An isoleucine on the face of a helix sits at the center of this binding site, with other hydrophobic side chains beside it and charged ones around the rim. The target is a PIN domain-containing protein from Streptomycetaceae, and the binder is a nanobody.

Target sequence: MIGGRILDTTALTAAARGSLYMQALLSIAHQRVIPLLVPTTALSDAYADLKTDAAHALSTIVQFPLLTVAPLDEADARGAGILRANVEGEASTTAGHVAYLAAARQWPVITGDPERLRALYPDIETEALP

Starting nanobody: QVQLVETGGGLVQPGGSLKLSCAASGSNPDYDMMGWYRQAPGKQRELVATMLSDGNTLSEDSVKGRFTISRDNAKNTVYLQMNSLKPEDTAVYYCNAAELDDRIIDYWGQGTQVTVSS

Co-folded model of the target and the binder:
């Protein structure tokens, strides 16, 4: 049985900017009924990085039926915070949220920066953007 | 054991054409996508064109209208017809087939050089 996928900020911005790889991945996920999870913190960071046309594209992507936006609730905030506390140096709230959801769901993360996430959760499964 | 073999690369003048072929050997698995990446010197490998299992095709904006991907199911072969070639298209072209399972399983060809220069 195929599990779901988590999209981090880099995956969201790549998709919004028309990444061919992300278009292919989203199409395959739709055809195979693979659920997609978007941490709300990653969504916020993606909107902050995008120009108007790409931000509009991201809003369309988020409306896909198999895609769920995961809020940073109290339990997720605690889990994300604990992961961040174990890393020397800076670890963003978004990176902690993504890593925590990956640990909780045991789903791979689609990311352009797998090493950042592995610093937070060493056993994380990632699928690297080209 | 799956093997992908590319043919059709070479040297061509700007405005010329090439047709790349990628034949899959071994078992006949049902890939989720099969297509072409390219890598120019000093650049990251990028997806150029791919065919999904439902027959839909995707291609980069920079090659739309110039490159056409097609498939011969009887021969387990995917083709990339490259027209109106530009020096910017110079790269090693790799055939790729991918399955989305618990993780992405990728199969890669060895690559074929395409050089566009006068």
């Amino acid at each position: 049985m195929i599990g779901g996928r988590i999209l981090d900020t880099t995956a969201l911005t790549a998709a919004a900017r028309g990444s061919l790889y992300m278009q292919a991945l989203l199409s395959i996920a739709h055809q195979r009924v693979i659920p997609l999870l978007v941490p709300t913190t990653a969504l916020s960071d993606a909107y902050a990085d995008l120009k108007t046309d790409a931000a509009h594209a991201l809003s369309t992507i988020v409306q896909f039926p198999l895609l769920t936006v995961a809020p940073l609730d109290e339990a997720d905030a605690r889990g994300a915070g604990i992961l961040r506390a174990n890393v020397e140096g800076e670890a963003s709230t978004t990176a902690g949220h993504v890593a925590y959801l990956a640990a909780a769901r045991q789903w791979p993360v689609i990311t352009g920066d797998p090493e950042r996430l592995r610093a937070l959760y060493p056993d994380i499964e990632t699928e690297a953007l080209p | 054991q799956v093997q992908l073999v590319e043919t059709g690369g070479g040297l061509v003048q700007p405005g010329g054409s090439l047709k790349l072929s990628c034949a899959a050997s071994g078992s006949n698995p049902d890939y989720d996508m099969m297509g072409w990446y390219r890598q120019a010197p000093g650049k990251q490998r990028e997806l150029v064109a791919t065919m999904l299992s439902d027959g839909n095709t995707l291609s980069e904006d920079s090659v739309k209208g110039r490159f056409t991907i097609s498939r011969d199911n009887a021969k387990n072969t995917v083709y990339l017809q490259m027209n109106s070639l530009k020096p910017e298209d110079t790269a090693v072209y790799y055939c790729n087939a991918a399955e989305l399972d618990d993780r992405i399983i990728d199969y890669w060809g060895q690559g074929t050089q395409v050089t566009v220069s006068s």

All structures and binding effects here are computed predictions, not experimental findings. Numbering is sequential along each chain, without an antibody scheme. Each variant edits the nanobody that is the best design so far and is compared with it.

Problem: Is the D101G+I104F variant predicted to bind more tightly or more loosely than the starting design?

Solution: Much more tightly, and both CDR3 edits are kept. G101 retains the backbone hydrogen bond to target R5, which needs no side chain. F104 rests on target E127 as isoleucine does, and adds a backbone hydrogen bond to it. Binder M33 and L100 gain contact with target A24 and R5, respectively. The loop may settle better, though neither edit can be credited alone.

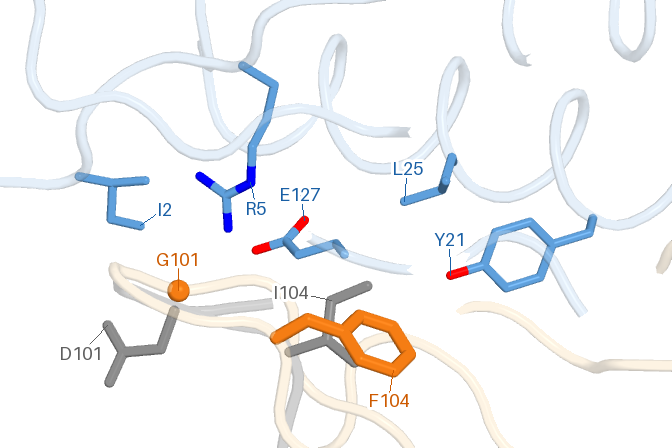
D101G+I104F near target R5 and E127, with old side chains gray, new ones orange and target residues blue. Dashes in these pictures mark polar contacts in a single prediction; the text follows the consensus of the predictions, so the two can differ.

Problem: Does D32P+F104Y weaken the modelled interaction?

Solution: Yes, greatly. In CDR1, D32 lies against target I28 and forms a salt bridge with target R32, whereas proline makes no lasting contact. Binder residue 104 leaves target E127 for S27 and Q31, suggesting a shifted pose.

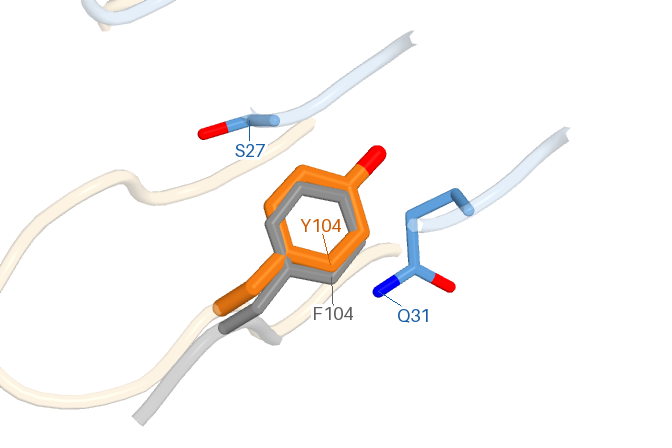
F104Y near target S27 and Q31, with the old binder laid onto the new pose.

Problem: Does M33V+L100Y cost any predicted binding?

Solution: Yes, a great deal. In CDR1, V33 keeps target I28 but loses A24. In CDR3, Y100 touches target L25 and I28, giving up leucine's contacts with R5 and I34 and its backbone hydrogen bond to R32. Binder D32 also loses its packing.

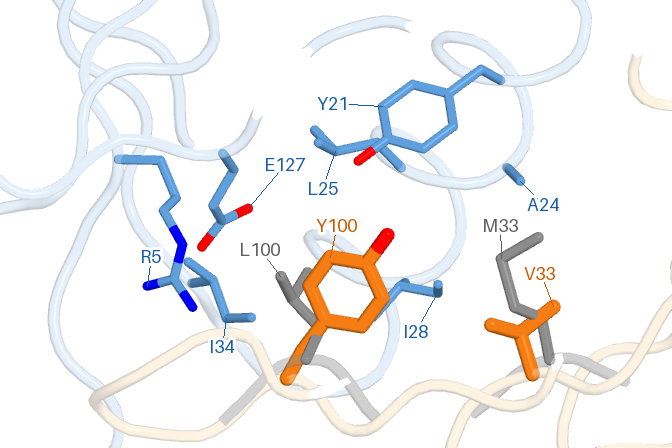
M33V+L100Y near target A24, L25, I28 and I34.

Problem: Is G101E+R103K expected to give a tighter or a looser binder?

Solution: A much looser one. Binder R103 forms a salt bridge with target E125, while lysine only grazes target R5 and E127. E101 preserves the backbone bond to target R5. The lost bridge or the loss of glycine's flexibility could be responsible.

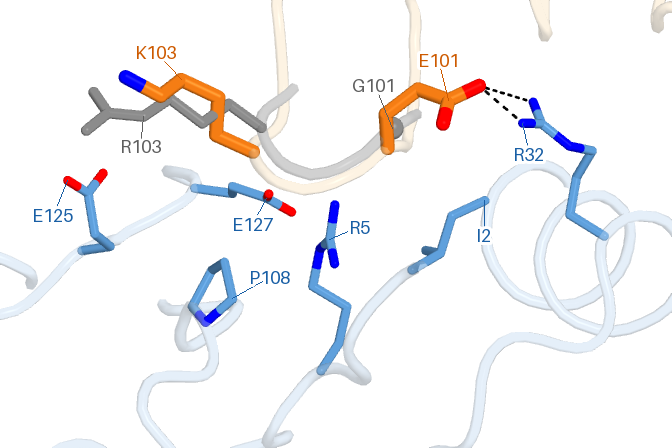
G101E+R103K near target R5, E125 and E127.

Problem: Does L100W+F104R weaken the predicted interaction?

Solution: No, it tightens, and both edits carry forward. W100 keeps leucine's contacts with target I28, I34 and R32, trading R5 for Y21. R104 holds target E127 as before and adds a hydrogen bond to target Y21. A broad ring and a long hydrogen-bond donor plausibly suit this partly hydrophobic, partly polar surface.

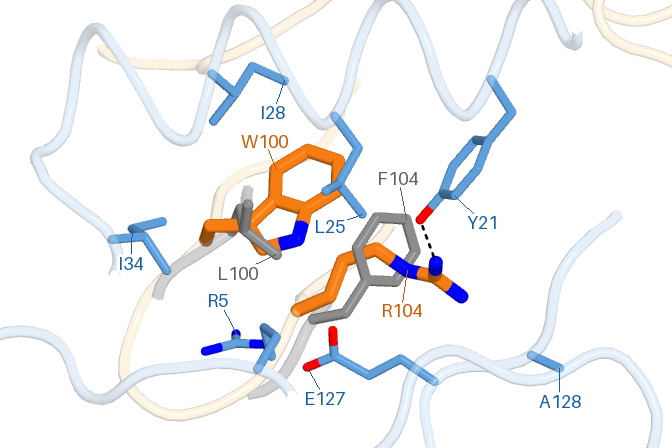
L100W+F104R near target Y21, I28, I34 and E127.

Problem: Is D32T+W100L predicted to cost any binding?

Solution: Yes, binding is lost. T32 still touches target I28 but has no charge to pair with target R32. L100 also keeps target I28, without tryptophan's contacts to Y21, I34 and R32. Either loss may matter.

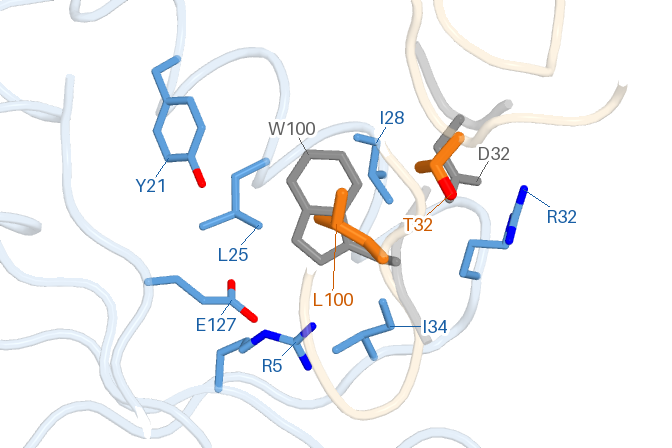
D32T+W100L near target I28, R32 and I34.

Problem: Is the W100L+D102Y variant modelled as tighter or looser?

Solution: Neither; predicted affinity is about the same, and the edits are not kept. L100 contacts only target L25 and I28, and binder R104 loses its bond to target Y21. Y102 may compensate: where aspartate skims the surface, it lies on target I2 and G3 and makes a backbone hydrogen bond to R5.

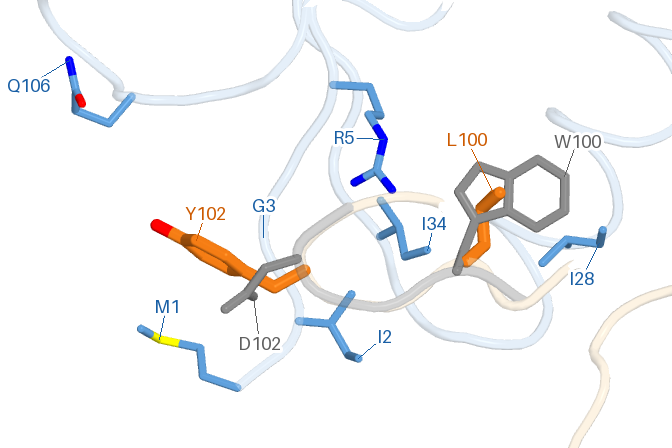
W100L+D102Y near target I2, G3, R5 and I28.

Problem: Does D54I+L58F weaken the computed interaction?

Solution: Yes, it does. In CDR2, I54 stays against target Q31 but cannot reproduce aspartate's hydrogen bond. F58 keeps leucine's contacts with target L20, Q23 and A24 and adds S27. The extra contact apparently fails to offset the lost bond, or the ring itself fits less well.

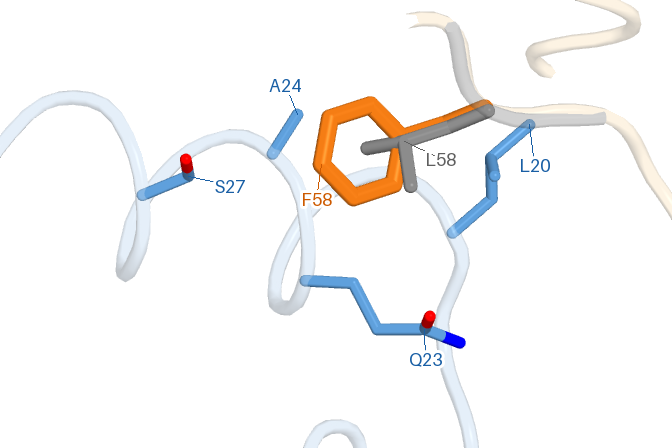
L58F near target L20, Q23, A24 and S27.

Problem: Does N56K+A98L cost anything in predicted binding?

Solution: No, it gains binding and becomes the best design so far. Neither old residue has a stable target contact. Now K56 in CDR2 hydrogen-bonds to target S27, and L98 in CDR3 brushes target Y21. Binder S53 loses its bond to target Q31, but binder W100 gains target R5, L25 and A29, so the benefit may be partly indirect.

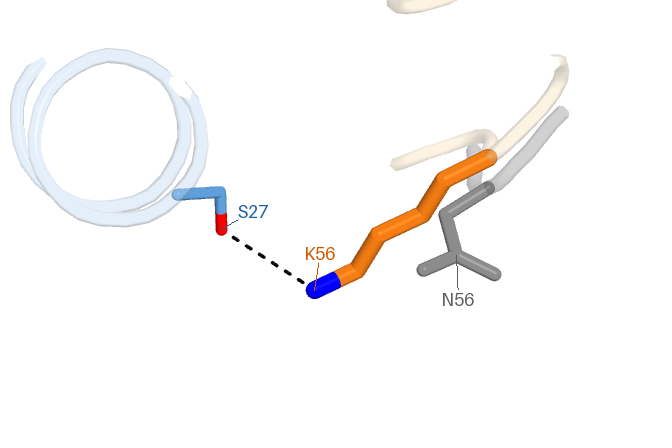
N56K near target S27.

Problem: Is T50S+L58H predicted to tighten or loosen binding?

Solution: It loosens it. Binder residue 50 only grazes target A24 either way. H58 keeps target L20 but loses Q23 and A24, and binder M33 comes off target I28. The more polar histidine probably suits this patch less well than leucine.

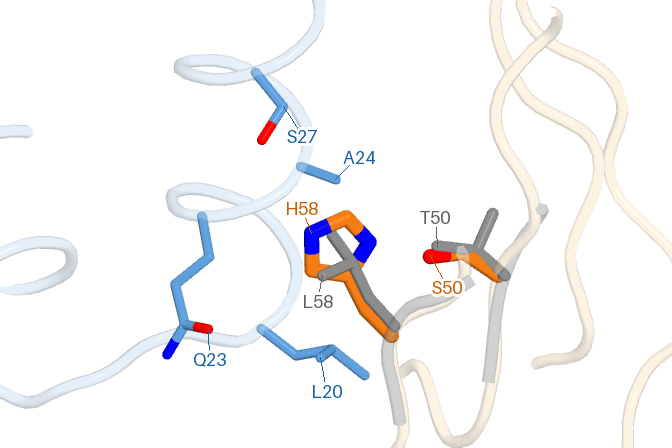
T50S+L58H near target L20, Q23 and A24.

Problem: Does T50M+L98F weaken the modelled interaction?

Solution: Yes, sharply. Both positions go from glancing contact to real packing, M50 on target A24 and F98 on target L25 and I28. However, binder M33 loses target I28, and framework Y37 loses target P130. The added bulk may displace neighbors that already fit.

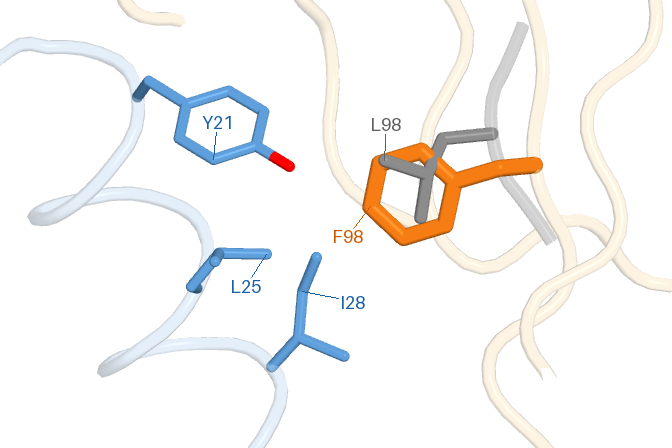
L98F near target Y21, L25 and I28.

Problem: Does D102E+R104N carry a cost in predicted binding?

Solution: Yes, binding drops. Binder residue 102 remains peripheral. N104 still touches target E127 but lacks arginine's hydrogen bonds to Y21, E127 and A128, and binder W100 loses target I110. Asparagine may be too short to sustain this network.

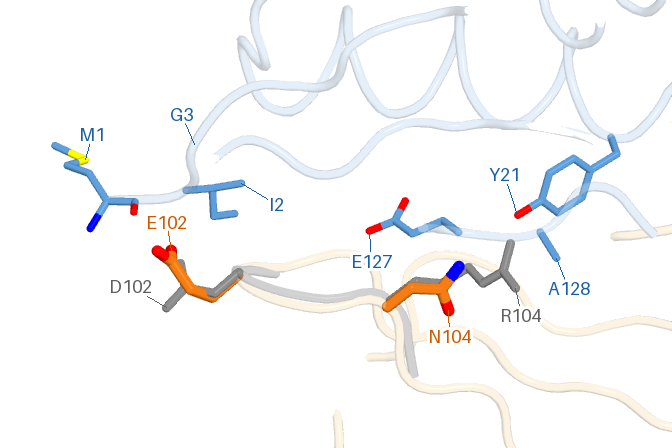
D102E+R104N near target I2, Y21, E127 and A128.

Problem: Is the D32Y+L52S variant a tighter or a looser binder in the prediction?

Solution: Far looser. The edits remove the charge that pairs with target R32 and a CDR2 leucine that rests on target I28. The variant cannot be placed reliably on the target, so its new contacts are unknown.

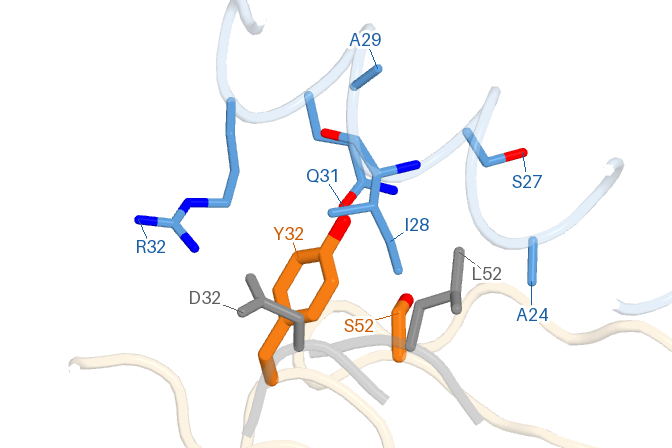
D32Y+L52S laid onto the earlier design's pose, near target I28 and R32.

Problem: Is K56T+W100I expected to weaken the interaction?

Solution: No, it is essentially unaffected, and the best design so far stands. T56 loses the bond to target S27. Of tryptophan's broad footprint, I100 keeps only target I28 and the backbone bond to R32. The contacts do not explain this tolerance.

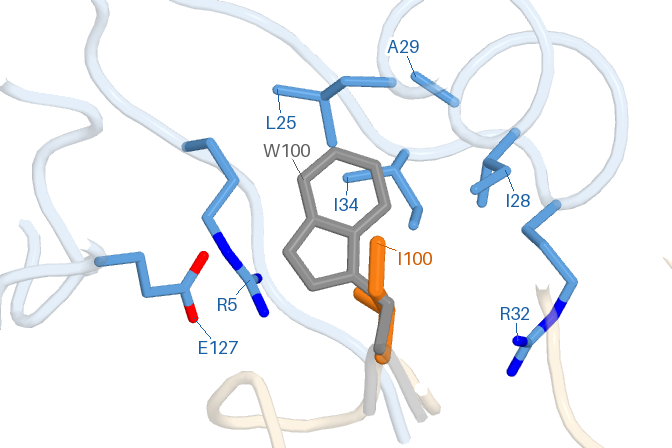
W100I near target L25, I28, R32 and I34.

Problem: Does D32E+S53N cost any computed binding?

Solution: No cost; binding holds, though the edits are not adopted. E32 preserves the packing on target I28 and the salt bridge with target R32, suggesting that either acid serves. N53 gives up only a faint contact with target Q31, and binder W100 loses its backbone bond to target R32.

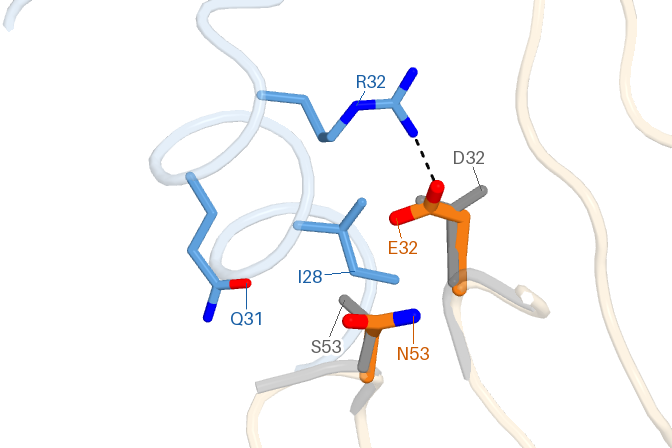
D32E+S53N near target I28, Q31 and R32.

Problem: Does K56P+D102N make predicted binding tighter or looser?

Solution: Neither; it roughly matches the best design so far, which stays. P56 trades the bond to target S27 for a light touch on Q31, again suggesting that this bond is dispensable. N102, like aspartate, hardly engages the target.

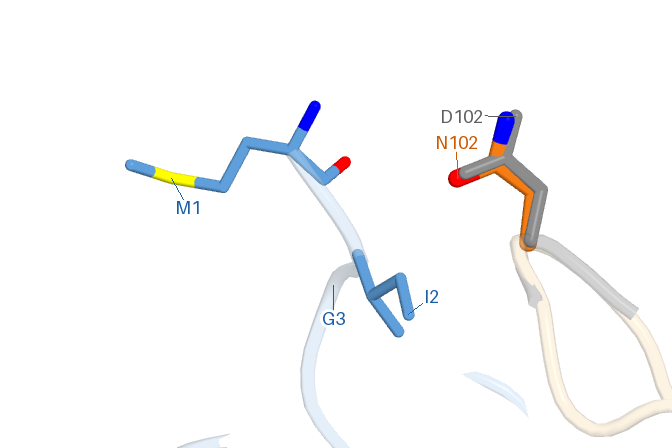
D102N near target M1, I2 and G3.

Problem: Does L52M+S59A weaken the modelled interaction?

Solution: No, it is about the same, and neither edit is kept. M52, hydrophobic like leucine, still covers target I28 and also reaches S27. Binder residue 59 only skims target L20 before and after.

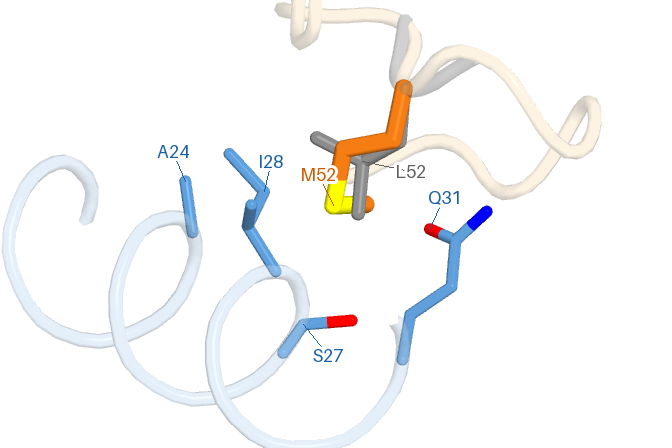
L52M near target S27 and I28.

Problem: Does D32S+W100V cost anything in predicted binding?

Solution: Yes, the loss is large. Serine cannot form the salt bridge with target R32, and valine offers much less surface than tryptophan to target L25, I28 and I34. No dependable pose emerges, so this explanation is inferred from the old contacts.

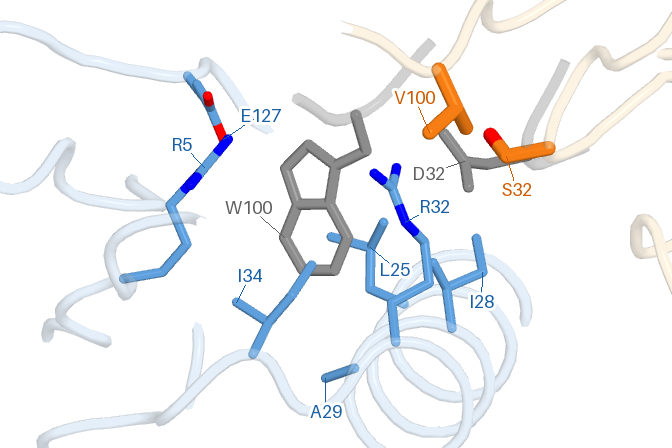
D32S+W100V laid onto the earlier design's pose, near target I28, R32 and I34.

The best design overall carries N56K+A98L+L100W+D101G+I104R and is predicted to bind far better than the start, with a confidently modelled interface.

Final nanobody: QVQLVETGGGLVQPGGSLKLSCAASGSNPDYDMMGWYRQAPGKQRELVATMLSDGKTLSEDSVKGRFTISRDNAKNTVYLQMNSLKPEDTAVYYCNALEWGDRRIDYWGQGTQVTVSS

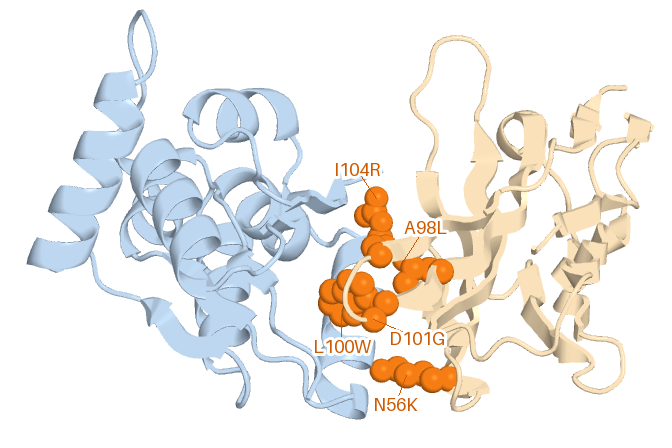
The final complex, with the target pale blue, the binder pale orange and side chains that differ from the start as orange spheres.

The predictions favor a binder that covers the target helix with hydrophobic side chains: M33, leucine or methionine at 52, and W100 around target I28, with L47 and L58 near target L20. Tryptophan has the broadest footprint at binder position 100, although isoleucine or leucine keeps pace in some pairings.

Around that core, they favor an acid at binder position 32 for target R32, D54 for target Q31, R103 for target E125, and R104 for target Y21, E127 and A128, with G101 offering its backbone to target R5. Binder positions 53, 56, 59 and 102 appear more forgiving. Because the edits come in pairs, these assignments are inferences. The predictions argue against removing the acid at 32, disrupting the polar contacts at 54, 103 and 104, putting a ring at 58, or enlarging 50 and 98 together.